Side chains at the interface between a minibinder and a PpiC domain-containing protein

The surface this 75-residue minibinder covers is mostly helical, with a hydrophobic stretch bordered by arginines and acidic residues. It belongs to a PpiC domain-containing protein from Myxococcota, and the sequence shown may be one domain of it.

Target sequence: MGARKRAAALLWLCMTFAAVTTPSLAQPVAKPAPKAVMVDRVVVRWHSPETGGEDRPQFIFARELAFEARLEALADPDQEAASFLDRHVRAAMDRHIAETMLASLTTDPSPRPEEIAARAEAAREALIQRVRGKERLLAAMRAEGFASDELDTFLRRQARASLYLDRMVTPMLEPSEYELRAALRSGSTPFKDQRFSDVLPLLKRWYVSQRLAQALDTYFQNARARVVVSLLRAR

Starting binder: MKELEKKIEKLVEEFVEKIEKIPPASLYNIFWEFYLFRSKVKELLKENGNTDKKLLRLAYYNAYYGIEEHFKKSK

In silico complex, binder last:
Amino acid sequence: MGARKRAAALLWLCMTFAAVTTPSLAQPVAKPAPKAVMVDRVVVRWHSPETGGEDRPQFIFARELAFEARLEALADPDQEAASFLDRHVRAAMDRHIAETMLASLTTDPSPRPEEIAARAEAAREALIQRVRGKERLLAAMRAEGFASDELDTFLRRQARASLYLDRMVTPMLEPSEYELRAALRSGSTPFKDQRFSDVLPLLKRWYVSQRLAQALDTYFQNARARVVVSLLRAR
Amino acid sequence: MKELEKKIEKLVEEFVEKIEKIPPASLYNIFWEFYLFRSKVKELLKENGNTDKKLLRLAYYNAYYGIEEHFKKSK
Repeated sequence: MGARKRAAALLWLCMTFAAVTTPSLAQPVAKPAPKAVMVDRVVVRWHSPETGGEDRPQFIFARELAFEARLEALADPDQEAASFLDRHVRAAMDRHIAETMLASLTTDPSPRPEEIAARAEAAREALIQRVRGKERLLAAMRAEGFASDELDTFLRRQARASLYLDRMVTPMLEPSEYELRAALRSGSTPFKDQRFSDVLPLLKRWYVSQRLAQALDTYFQNARARVVVSLLRAR
Repeated sequence: MKELEKKIEKLVEEFVEKIEKIPPASLYNIFWEFYLFRSKVKELLKENGNTDKKLLRLAYYNAYYGIEEHFKKSK
């Protein structure tokens, strides 16, 4: 999501015809839906090495951040809020940045389009469950003027992030017998002095839980340490 | 530190409840919640001056057990 791609995509989110001018300043676009234009401004600028560094800043626009914050509010157990709160905006921003960073990382081989599409559909189902119903998702989209193609882009970002984590983390979930025996011999587990065959299922669970936690901590913590975020003054 | 252990147990319970609403195929969302859970436990331990990693390791174990059980129910 480079600035060039983001800028072009954003300018055309409200377009009615691809090859012909939108009004980037004109067309009935949105008549009188100029409010989509009025609220769609940059509110977060950030960059990280994973997304191309300082020369390729990333942006979060007010309308998409508001939509994502509303999703956080809908998922909040105390969801009496008809609107989202500051804590929901912060959670949405943190999630958005992490997902964009993960989605920017490459795998070998790269995910196929059909893999991304299948995972995006799973992400849609997960989102519906997270906000407790398809109608609530649709209402949130209407409340923030979030179009279905924008939701598709949002879900594909999650899909790419999910595929990256699957490929980097899944091997950690099935440690070899050699690794497990070494862990038991090291005395670093609560099962020292017990026979391998007697503790194998619990030892595996222990080993995987520590390895997964460490890997996710290393990945997310190291990535966040390199992220530079600027909050732009909102009116 | 019985009180600290109870607070950690509450964080584990909250984590497990949260992932029960996430389809198992959505690994990113499950791992994101696990990362957030981990951050909460580390902050709690730091606030209480705890430098021993035993409680942290146990918290990870119990949270991962919740993930395992979640995967089993989903087939």

The binder's second helix lies across target L165, V169, L212, L216 and F220, while its third follows the target from R205 to A213. All structures and binding outcomes here come from computation, and none has been measured. Each variant is made from, and compared with, the best design so far, called the parent.

1. What happens when W32H and R57L are made together? Result: the pair is expected to reduce affinity greatly. In the parent, W32 on helix 2 rests against target D94, R95 and F220, while R57 on helix 3 meets target W206 and Q210. Both replacements are smaller and may leave these surfaces uncovered, but the variant cannot be placed reliably, and neither mutation can be blamed alone.

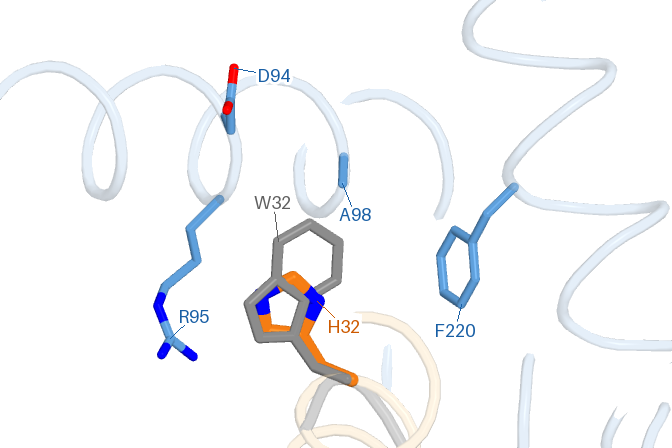
W32H overlaid on the parent's pose near target D94, R95, A98 and F220, with the old side chain gray, the new one orange and target residues blue. Only one of the repeated predictions is pictured each time, with dashes for its possible hydrogen bonds; the text goes by what most predictions agree on, which may be fewer bonds.

2. What does E68Y do on helix 3? Result: it is expected to reduce affinity. Binder E68 forms a salt bridge with target R205. The variant's binding arrangement is uncertain, but a neutral tyrosine cannot supply that charge pairing, which is a likely reason for the loss.

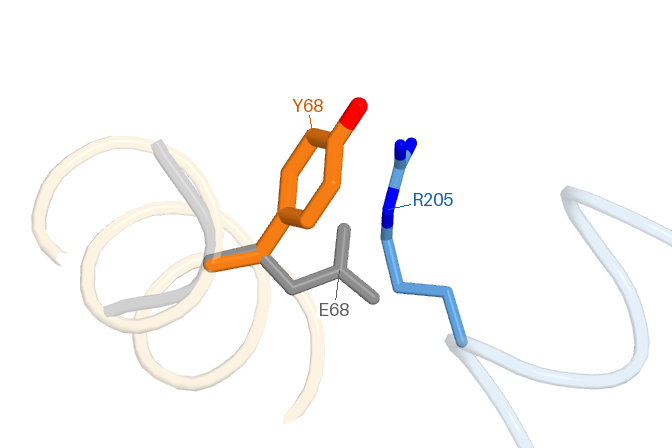
E68Y overlaid on the parent's pose beside target R205.

3. How does Y35R fare on helix 2? Result: this mutation is expected to reduce affinity sharply. Binder Y35 lies against target F220, one aromatic side chain against another. No dependable pose emerges with arginine, whose flexible, charged side chain probably suits that nonpolar partner less well.

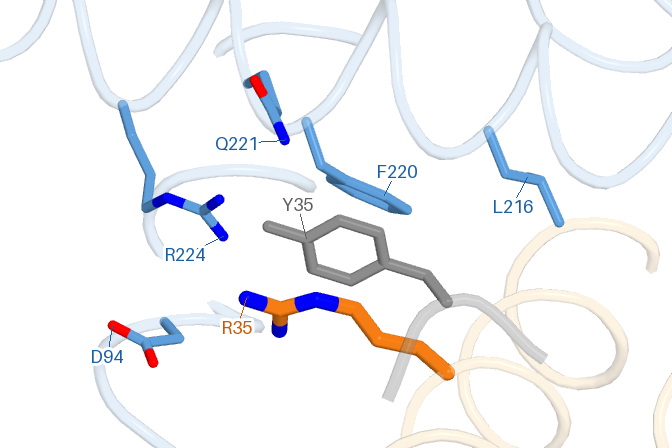
Y35R with target D94, L216, F220, Q221 and R224.

4. What about Y61I on helix 3? Result: affinity is expected to be reduced, so the starting design remains the parent. Binder Y61 contacts target R205 and W206, both of which offer flat groups that suit a ring. Short, branched isoleucine may not span them, though its placement is unresolved.

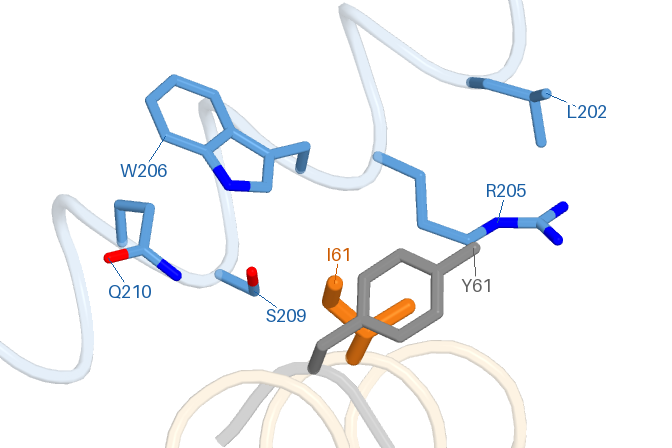
Y61I with target L202, R205, W206, S209 and Q210.

5. What follows from K21H, at the end of helix 1? Result: it is expected to enhance affinity greatly, and the variant becomes the parent. Lysine only grazes target Q129 and R132, and histidine similarly grazes these and R130. Elsewhere, binder Y28 gains a hydrogen bond to target E99 but loses contact with L102, and binder L27 leaves target D166. Such light local contacts hardly explain the size of the gain, although a mostly neutral histidine may ease repulsion from the arginines.

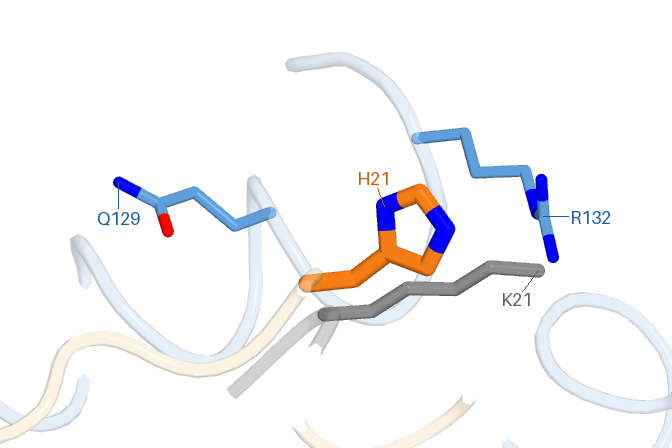
K21H beside target Q129 and R132.

6. How do R38F and F71L perform together? Result: they are expected to enhance affinity, and both are carried forward. On helix 2, R38 makes a salt bridge with target D217 and a hydrogen bond to the backbone of A213. F38 gives up those bonds but still touches both residues and adds target L216, while binder Y60 gains contact with target S209. Position 71 on helix 3 has no lasting target contact either way. Added hydrophobic packing is a plausible cause, but the two mutations are never separated.

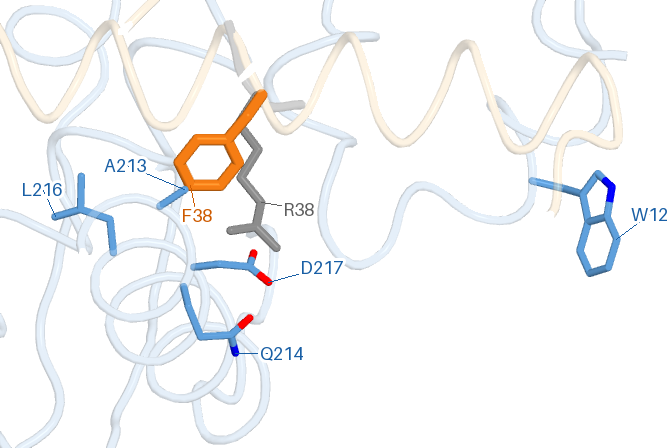
R38F with target A213, Q214, L216 and D217.

7. What comes of pairing R57F with Y61K on helix 3? Result: the combination is expected to reduce affinity greatly. F57 keeps target W206 but loses the packing and backbone hydrogen bond with Q210. K61 loses target W206 and stays against R205, bringing like charges together. Binder E33 also loses its salt bridge to target R95, and binder Y60 parts from target S209 and Q210. Either mutation, or both, could be responsible.

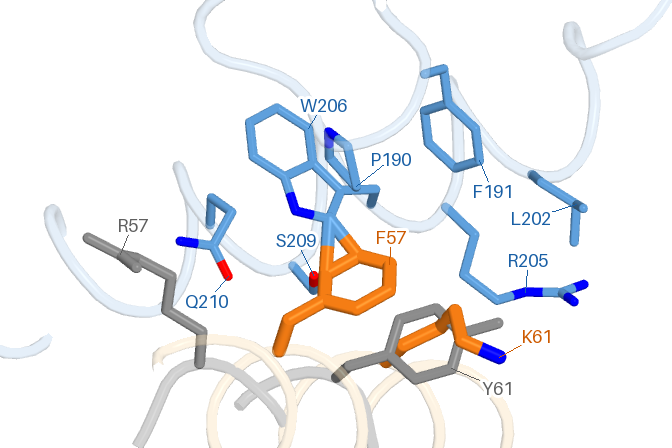
R57F and Y61K with target residues including R205, W206, S209 and Q210.

8. How does helix 2 respond to E33F? Result: affinity is expected to be much reduced. Binder E33 pairs with the positive charge of target R95, next to where binder N29 and W32 also engage it. The variant has no trustworthy pose, but losing this salt bridge is a reasonable explanation.

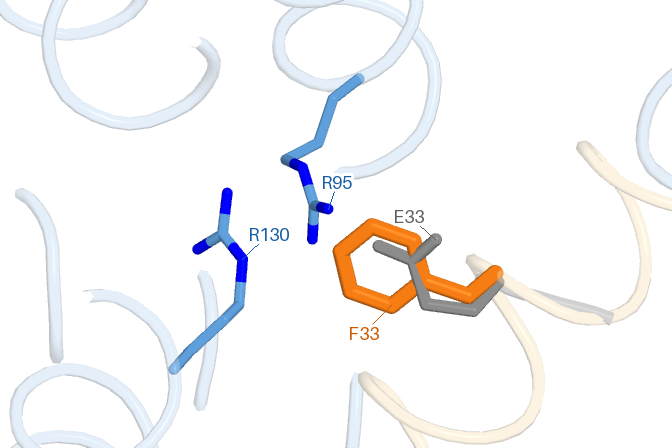
E33F overlaid on the parent's pose near target R95 and R130.

9. What is the effect of Y60E on helix 3? Result: predicted affinity is about unchanged, and the parent stays. Tyrosine touches target S209, Q210 and A213, whereas glutamate keeps only A213. Binder Y28 also loses its hydrogen bond to target E99 and its contact with Q158. These contacts either contribute little here or are offset in some unseen way.

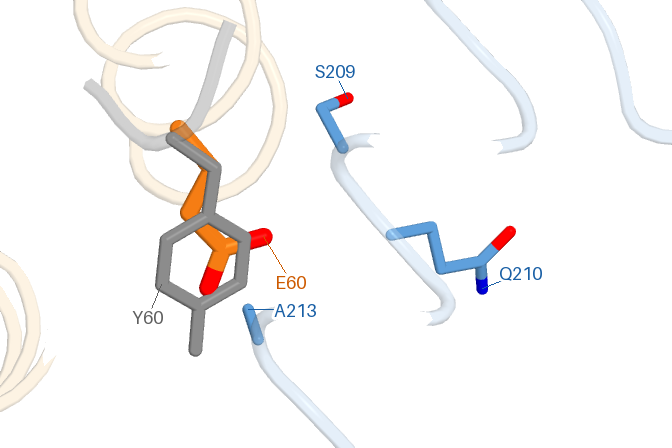
Y60E with target S209, Q210 and A213.

10. What does H21N do at the end of helix 1? Result: it is expected to leave affinity about the same, so H21 is kept. Histidine rests against target R132 in this parent, while asparagine only brushes Q129, R130 and R132. Binder F31 also loses target L173. The tie suggests that avoiding a positive charge here matters more than having a ring.

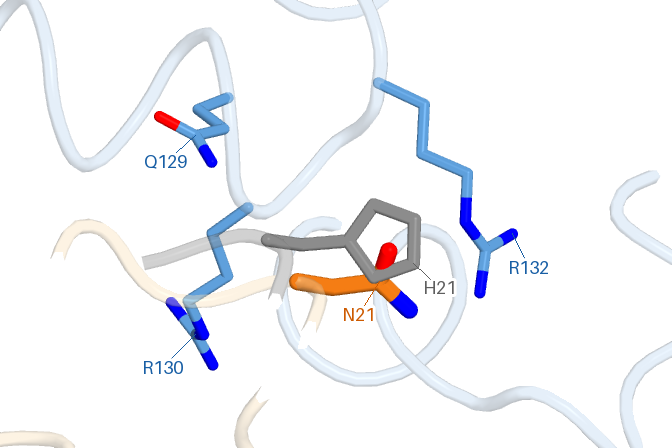
H21N with target Q129, R130 and R132.

11. How does E68Y behave in the current parent? Result: it is expected to reduce affinity greatly. The salt bridge to target R205 disappears, tyrosine merely skims target E174 and K204, and the binder shifts. Its P23 trades target Q129 for A122 and E125, and its A25 gains a backbone hydrogen bond to target R119. Binder Y28 loses its bond to target E99, and binder F31 loses target L173. The salt bridge may therefore help hold the binder in register.

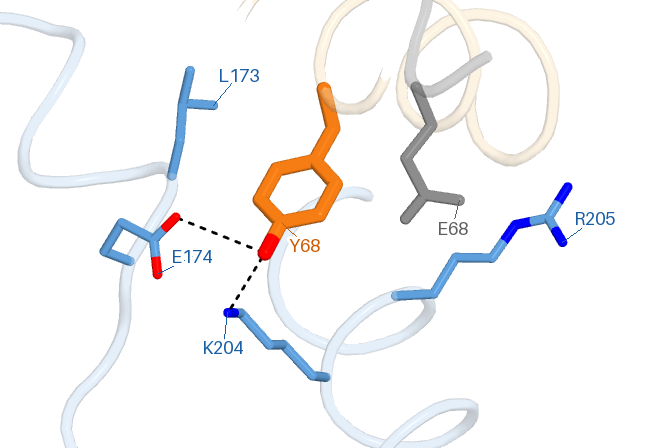
E68Y with target L173, E174, K204 and R205.

12. What happens with F31M on helix 2? Result: it is expected to enhance affinity and joins the parent. Phenylalanine contacts target L165, V169, L173, L212 and L216. Methionine keeps all but L173, and binder L27 gains contact with target V169. A flexible nonpolar chain may fit this hydrophobic patch more comfortably than a rigid ring.

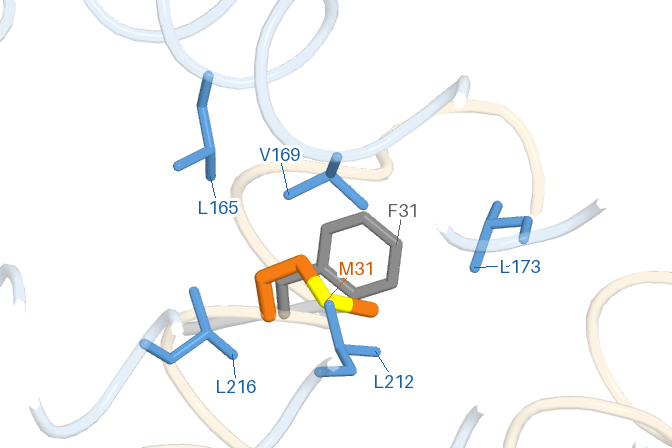
F31M with target L165, V169, L173, L212 and L216.

13. How does Y28K fare, early in helix 2? Result: this variant is expected to reduce affinity steeply. Binder Y28 hydrogen bonds to target E99 and nestles against L102, Q158, S162 and L165. Lysine could in principle pair with E99, but no convincing pose is found, suggesting that charge cannot replace the ring's broad packing.

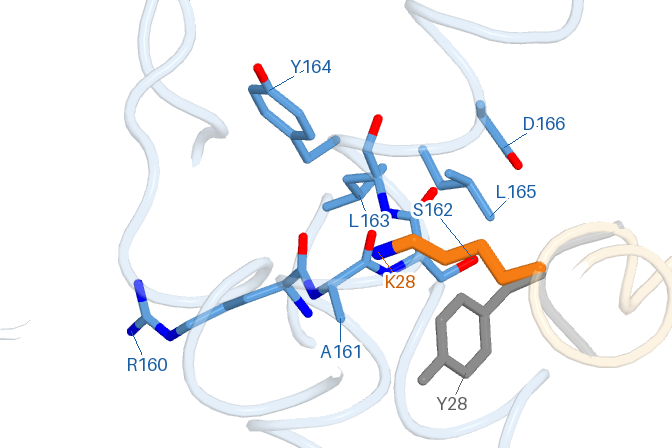
Y28K overlaid on the parent's pose near target A161, S162, L165 and D166.

14. What about I22S, in the loop after helix 1? Result: affinity is expected to be greatly reduced. Isoleucine has only a glancing contact with target Q129, and serine has no steady one. Binder H21 loses target R132, and binder Y28 loses its hydrogen bond to target E99. The direct contacts do not explain so large an effect; isoleucine may support the binder's own loop.

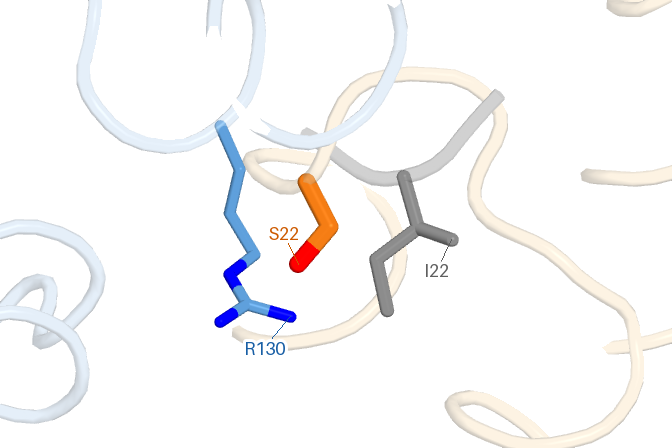
I22S near target R130.

15. What does P23I do in the same loop? Result: it is expected to reduce affinity. Proline sits against target A126 and Q129. Isoleucine touches target E125 and A126 and makes a backbone hydrogen bond to Q129. Those contacts look no poorer, so the cost may lie in losing proline's restraint on the backbone.

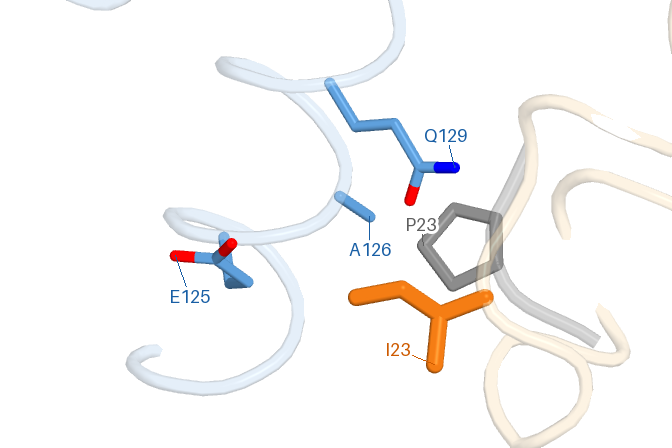
P23I with target E125, A126 and Q129.

16. What follows from H21K, which restores the starting residue? Result: the reversal is expected to reduce affinity, and H21 stays. In this parent, histidine leans on target R132 and shares a backbone-to-backbone hydrogen bond with R130. Lysine keeps neither interaction and puts its positive charge near R132. Repulsion would fit the whole series, since histidine and asparagine fare alike and lysine trails histidine in both comparisons.

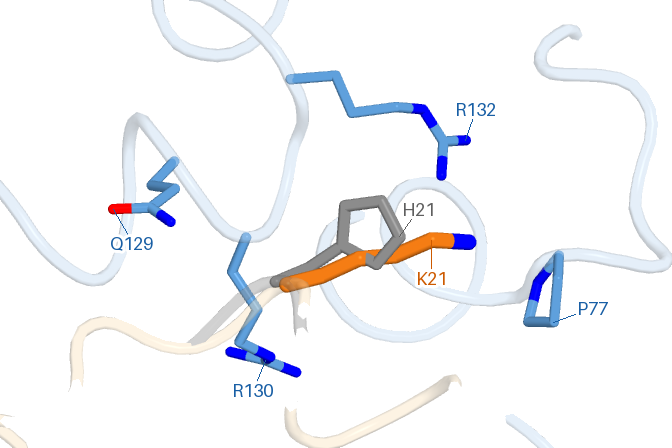
H21K with target P77, Q129, R130 and R132.

The best design overall is variant 12, which carries K21H, F31M, R38F and F71L. Together these are expected to enhance affinity greatly over the start, and the interface is predicted with confidence.

Final binder: MKELEKKIEKLVEEFVEKIEHIPPASLYNIMWEFYLFFSKVKELLKENGNTDKKLLRLAYYNAYYGIEEHLKKSK

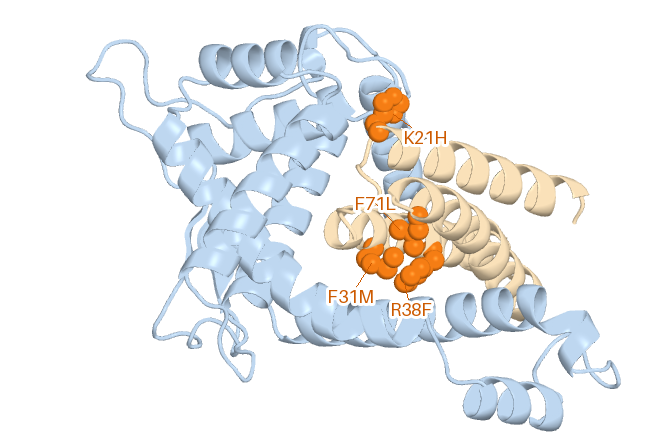
The whole final complex, with the target pale blue, the binder pale orange and the side chains that differ from the start as orange spheres.

For this target, the predictions favor a largely nonpolar face on binder helix 2. That means tyrosine at 28 against target E99 and L165, methionine at 31 in the patch around target V169 and L212, and tyrosine at 35 against target F220. Binder W32 and F38 extend this face, although each is tested only alongside another mutation. On helix 3, the predictions favor aromatic Y61 against target R205 and W206. The case for binder R57 rests on paired mutations, and position 60 tolerates glutamate.

Around that face, the predictions favor side chains that suit the target's arginines: glutamate at binder 33 for target R95, glutamate at binder 68 for target R205, and histidine or asparagine at binder 21 near target R132. They also favor keeping I22 and P23 in the binder's loop. The changes they disfavor are replacing either of those glutamates with an aromatic ring, trading Y61 for isoleucine, and placing a positive charge at binder position 21, 28 or 35.